# Substitutions in a minibinder against an ABC transporter permease

The site on this alphaproteobacterial ABC transporter permease poses a mixed chemical problem: nonpolar side chains lie among many arginines and lysines. A binder must cover the greasy patches while leaving the charged groups with partners or access to water.

Target sequence: MAYPIEPDPALAAEFKKTPLGHHSPALQRLLRIFRTLPVAGKHALLRVDHQRRWVLVQFNGRKGEPLTIHRDHVFTDWNEAEWAVFKLRWKAYFGSDVPEALR

Starting binder, 79 residues: QREKERKRESEELLAEALEMAEKSTDAAADRVADTAEHYYFLSTDKEARELIKRLIEIAKKRGNKRLLEELEKLFKMIQ

Binder helix 1 runs along the target's strands at Leu46 and Arg47. Helix 2 extends from the target's helical Arg35 and Glu82 to its strand residue Phe59 and the loop around Lys63, while helix 4 faces Arg32 and Arg35. All structures and outcomes here are computed predictions, not measurements. Each mutant is compared with the working design, the best one so far.

## Glu70→Lys

Binder Glu70, in helix 4, forms salt bridges with target Arg32 and Arg35. Reversing its charge leaves the prediction essentially unchanged, and the substitution is not kept. Lys70 sits near the like-charged Arg35, and binder Ala27 and Ala33 lose their target contacts. The salt bridges appear dispensable, perhaps because water screens them.

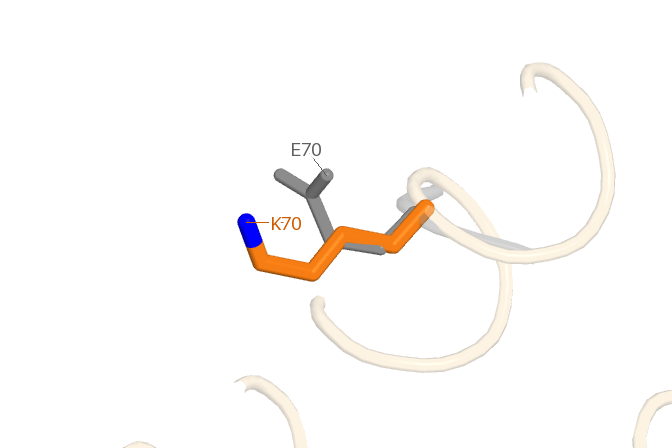
Glu70→Lys with the old binder laid onto the new pose, the old side chain gray and the new one orange; target residues, blue in close-ups, are too distant to be drawn here. Throughout, dashed lines are the polar contacts of just the one model drawn; the text goes by what most predictions agree on, which may be fewer bonds.

## Arg31→Lys

In helix 2, binder Arg31 rests against target Glu82 and pairs with its charge. Lysine brings a predicted gain and enters the working design. Both interactions persist, so the contacts do not explain the gain; the smaller charged group may simply fit better.

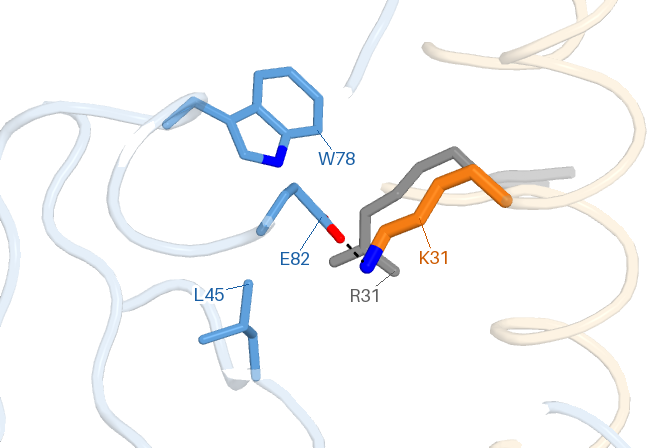
Arg31→Lys with target Leu45, Trp78 and Glu82.

## Asp30→Asn + Leu42→Asp

At opposite ends of helix 2, binder Asp30 touches target Leu31 and binder Leu42 touches target Leu67. The result is a large predicted loss, with no reliable placement of the binder. Carrying a carboxylate into a nonpolar contact is a plausible cause, but removing the charge at position 30 could also contribute.

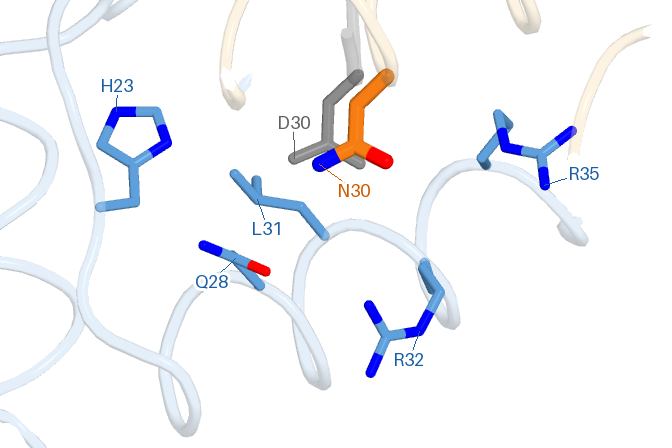
Asp30→Asn with target His23, Gln28, Leu31, Arg32 and Arg35.

## Glu16→Asp

Binder Glu16, in helix 1, only grazes target Arg47 and Trp78. Shortening it gives a predicted loss. Asp16 gains a salt bridge to Arg47, but binder Glu12 loses its own and ends up near the like-charged target Asp49. The new ion pair seems to displace a more useful one.

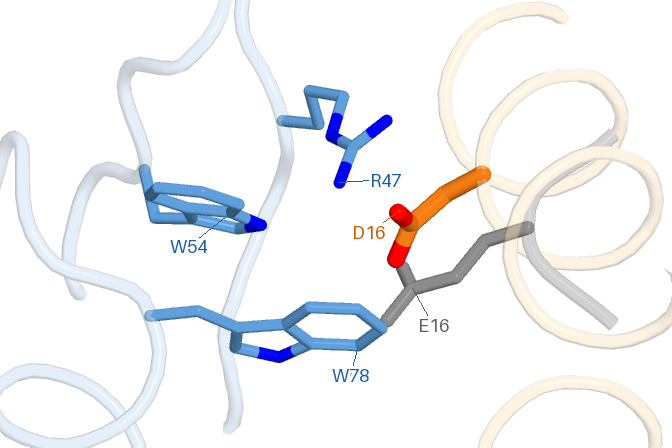
Glu16→Asp with target Arg47, Trp54 and Trp78.

## Lys23→Glu

Binder Lys23, in helix 1, has no persistent target contact. Glutamate makes no appreciable difference and is set aside. It also finds no partner, suggesting that charge matters little here, and binder Glu9 leaves target Leu46 without evident cost.

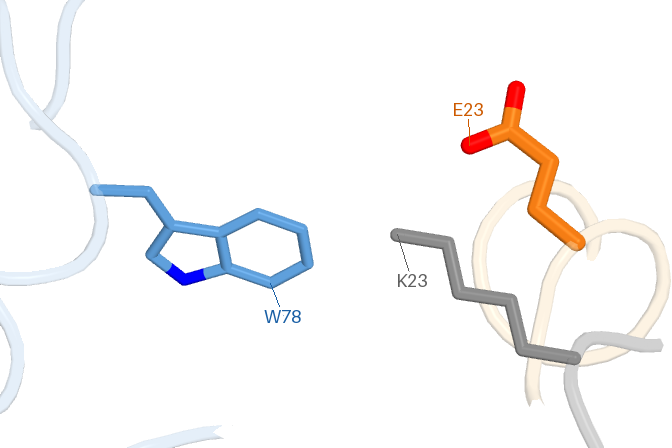
Lys23→Glu with target Trp78.

## Glu19→Ile

Binder Glu19 forms a salt bridge from helix 1 to target Arg47. A predicted loss follows the substitution. Isoleucine only brushes the arginine, and binder Glu12 also loses hold of it. The helix 1 glutamates probably cooperate in positioning Arg47.

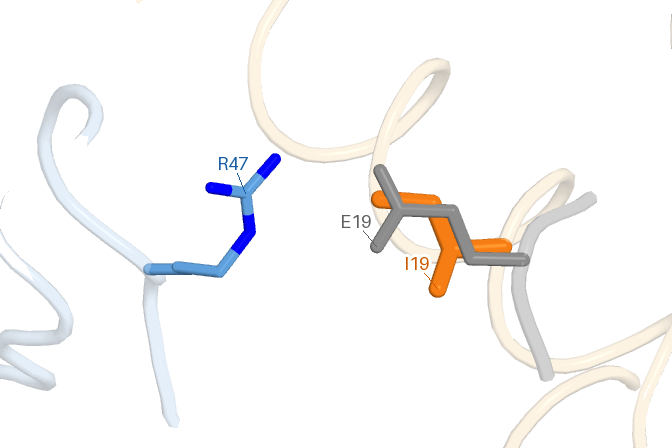
Glu19→Ile with target Arg47.

## Glu70→Phe

This mutant places an aromatic ring where binder Glu70 pairs with target Arg32 and Arg35. It registers a predicted loss. Phe70 lies against Arg35 without neutralizing it. Because lysine is tolerated here, the ring's bulk or hydrophobicity is a likelier cause than the missing salt bridges.

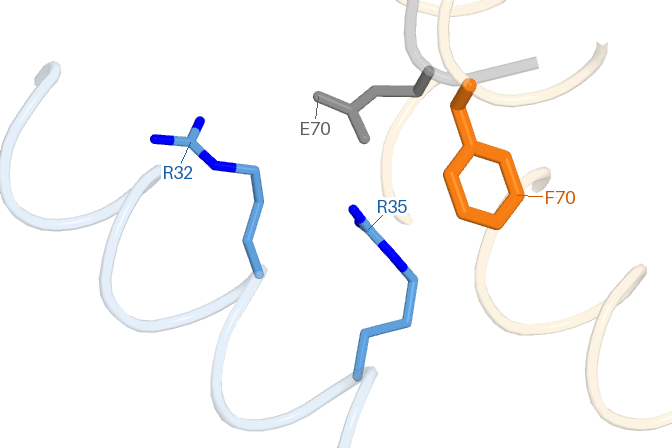
Glu70→Phe with target Arg32 and Arg35.

## Leu42→Pro + Glu70→Gln

Binder Leu42 contacts target Leu67, and binder Glu70 bridges to target Arg32 and Arg35. Replacing both produces a large predicted loss, and the binder's position becomes uncertain. Proline is the stronger suspect, since it can distort helix 2 and position 70 tolerates even charge reversal, but neither substitution is tested alone.

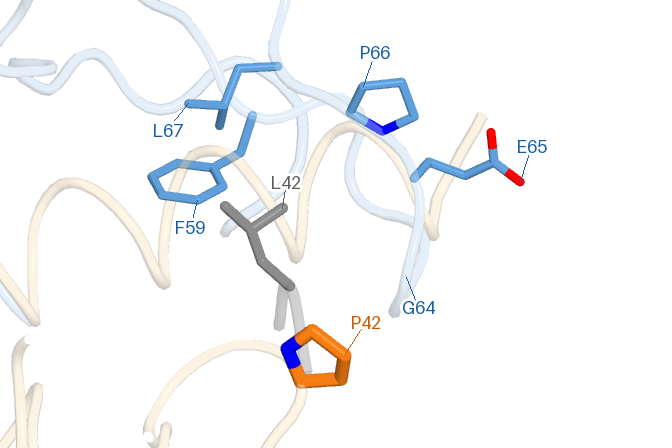
Leu42→Pro, laid onto the earlier design's pose, with target Phe59, Gly64, Glu65, Pro66 and Leu67.

## Ala33→Trp

The methyl group of binder Ala33, in helix 2, meets target Arg35. With tryptophan, the predicted loss is large. Trp33 still touches Arg35, but in helix 1, binder Glu9 separates from target Leu46 and Glu12 from target Arg47. These distant effects suggest that the ring lacks room and shifts the binder.

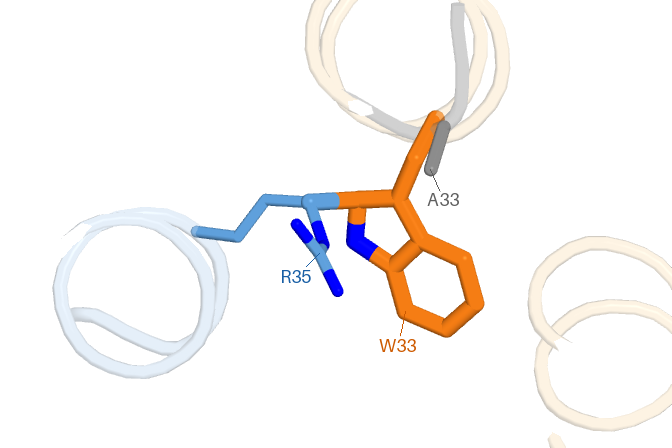
Ala33→Trp with target Arg35.

## Glu12→Lys

Binder Glu12 lies against target Leu46 and Arg47, forming a salt bridge with the latter. Charge reversal leads to a predicted loss. Lys12 retains only Leu46, and new contacts from binder Lys31 to target Leu20 and binder His38 to target Arg89 do not compensate. This supports a need for negative charge beside Arg47.

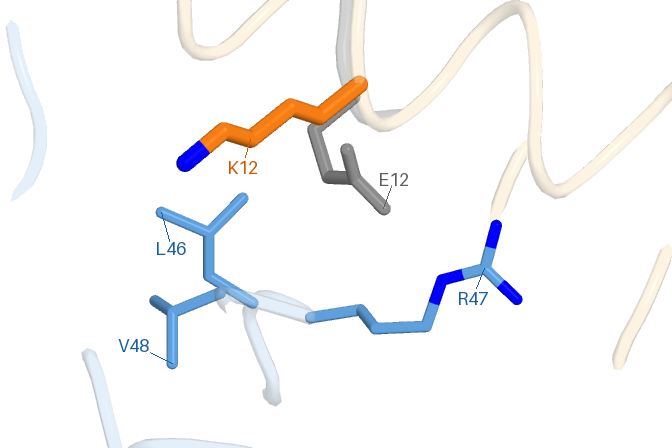
Glu12→Lys with target Leu46, Arg47 and Val48.

## Glu5→Tyr

Early in helix 1, binder Glu5 skims target Pro66 and Ile69. The prediction holds about level with tyrosine, so Glu5 stays. The ring makes only glancing contact with target Ile69 and Arg71, probably too peripheral to matter.

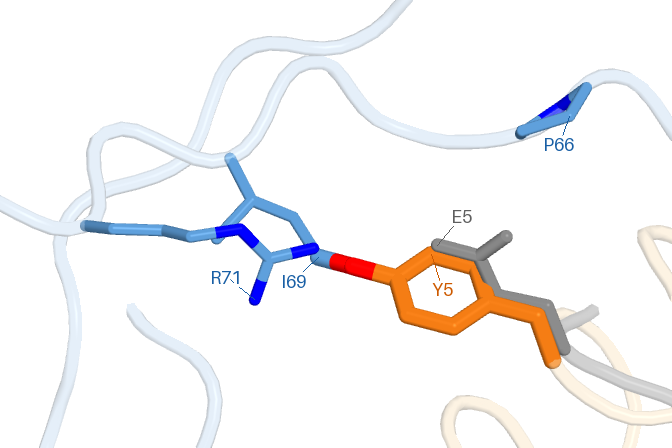
Glu5→Tyr with target Pro66, Ile69 and Arg71.

## Glu37→Tyr

In the working design, binder Glu37 in helix 2 hardly reaches target Arg35. Tyrosine yields a predicted gain and is carried forward. It settles against Arg35, while binder Lys31 adds contacts with target Leu20 and Trp78, and binder Leu42 reaches target Phe59. Aromatic rings can pair favorably with arginine, and this one may seat the whole helix more closely.

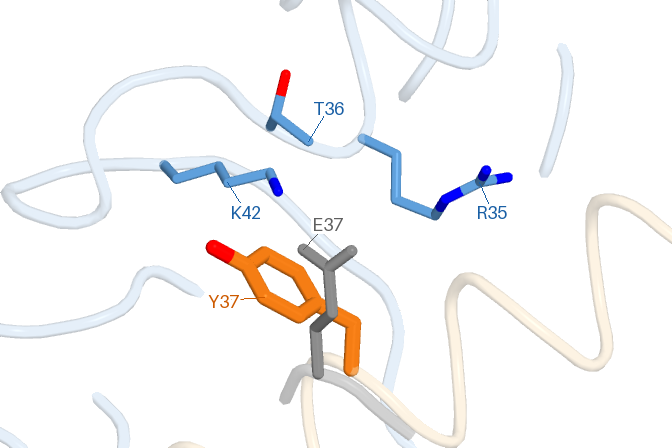
Glu37→Tyr with target Arg35, Thr36 and Lys42.

## Ala33→Tyr + Tyr40→Trp

Binder Ala33 touches target Arg35, while binder Tyr40, late in helix 2, lies along target Lys63 and hydrogen-bonds to it through the backbone. Together the substitutions give a predicted loss. Both new residues keep these contacts, and binder Asp34 and His38 engage target Lys42, but binder Tyr37 loses Arg35. Crowding at position 33 would agree with the tryptophan result there, although Trp40 may share responsibility.

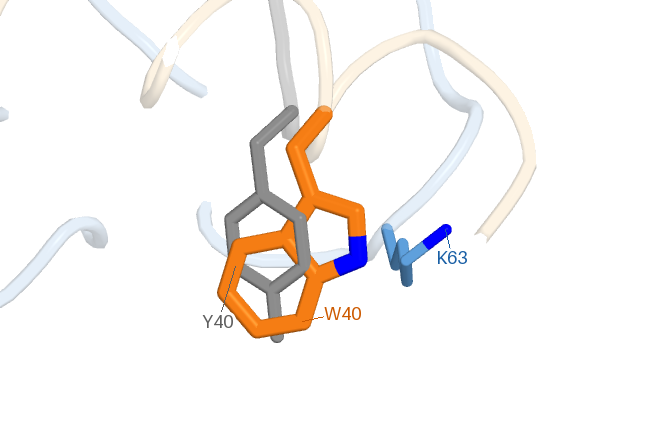
Tyr40→Trp with target Lys63.

## Lys73→Asp

Binder Lys73, in helix 4, sits close to the like-charged target Arg32. Aspartate brings neither a clear predicted gain nor a loss and is not adopted. It scarcely reaches Arg32, and binder Leu42 loses target Phe59. Any repulsion at this position is probably weak.

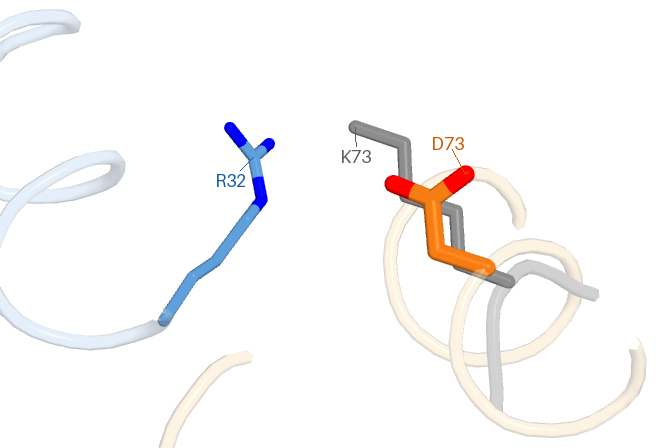
Lys73→Asp with target Arg32.

## Lys31→Tyr + Tyr40→Ile

Binder Lys31 contacts target Leu20 and Trp78 and pairs with Glu82; binder Tyr40 flanks target Lys63. This mutant shows a large predicted loss. Tyr31 stays against Trp78 and Glu82 but gives up Leu20 and the salt bridge. Ile40 keeps the backbone hydrogen bond but no longer rests against Lys63. Either substitution could account for the result.

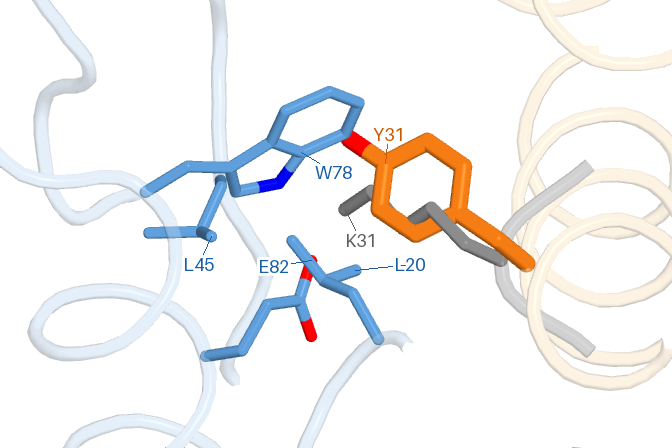
Lys31→Tyr with target Leu20, Leu45, Trp78 and Glu82.

## Leu13→Phe + Phe41→Ile

Binder Leu13, in helix 1, lightly touches target Leu45 and Leu46. Binder Phe41, in helix 2, contacts target Val39, Phe59 and Lys63, with a backbone hydrogen bond to Gly64. The pair delivers a predicted gain and joins the working design. Phe13 now covers Leu46, Phe59 and Leu67, while Ile41 keeps its predecessor's contacts except Lys63. Fuller coverage of the nonpolar patch is the likely reason, though the contributions cannot be separated.

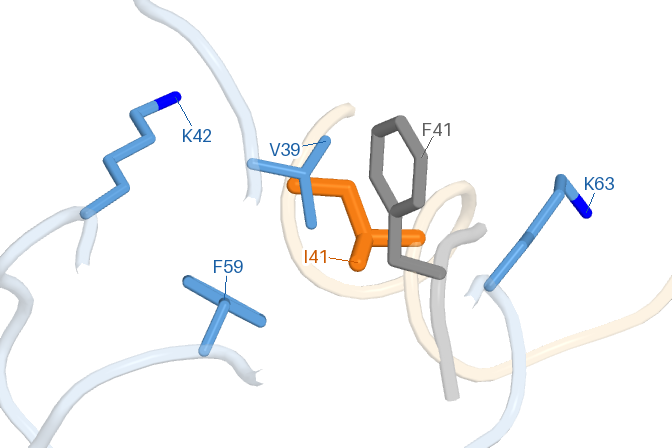
Phe41→Ile with target Val39, Lys42, Phe59 and Lys63.

## The resulting design

The best design carries Leu13→Phe + Arg31→Lys + Glu37→Tyr + Phe41→Ile. It shows a large predicted gain over the starting binder, and its interface is modelled with confidence.

Final sequence: QREKERKRESEEFLAEALEMAEKSTDAAADKVADTAYHYYILSTDKEARELIKRLIEIAKKRGNKRLLEELEKLFKMIQ

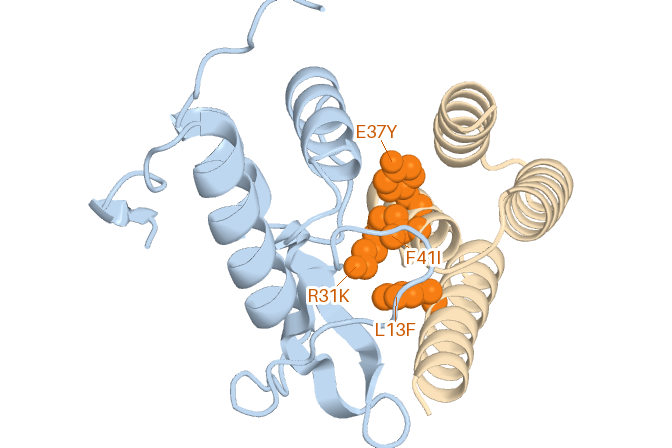
The whole final complex, with the target pale blue, the binder pale orange and the side chains that differ from the start as orange spheres.

## What the target wants from a binder

The predictions favor nonpolar coverage of target Val39, Leu46, Phe59 and Leu67, supplied by binder Phe13, Ile41 and Leu42 with His38 alongside. Backbone hydrogen bonds tie the end of helix 2 to target Lys63 and Gly64.

Around this patch, they favor glutamates at binder positions 12, 16 and 19 facing target Arg47, and lysine at 31 against target Glu82 and Trp78. Beside target Arg35, they favor tyrosine at 37 but a small residue at 33. Binder positions 5, 23 and 73 tolerate the substitutions tried, and charge at 70 appears unimportant.

The predictions argue against large rings at binder position 33, phenylalanine at 70, and shortening or replacing the glutamates around target Arg47. On the weaker evidence of paired substitutions, they also disfavor aspartate or proline at binder position 42, and giving up Lys31 and Tyr40 together.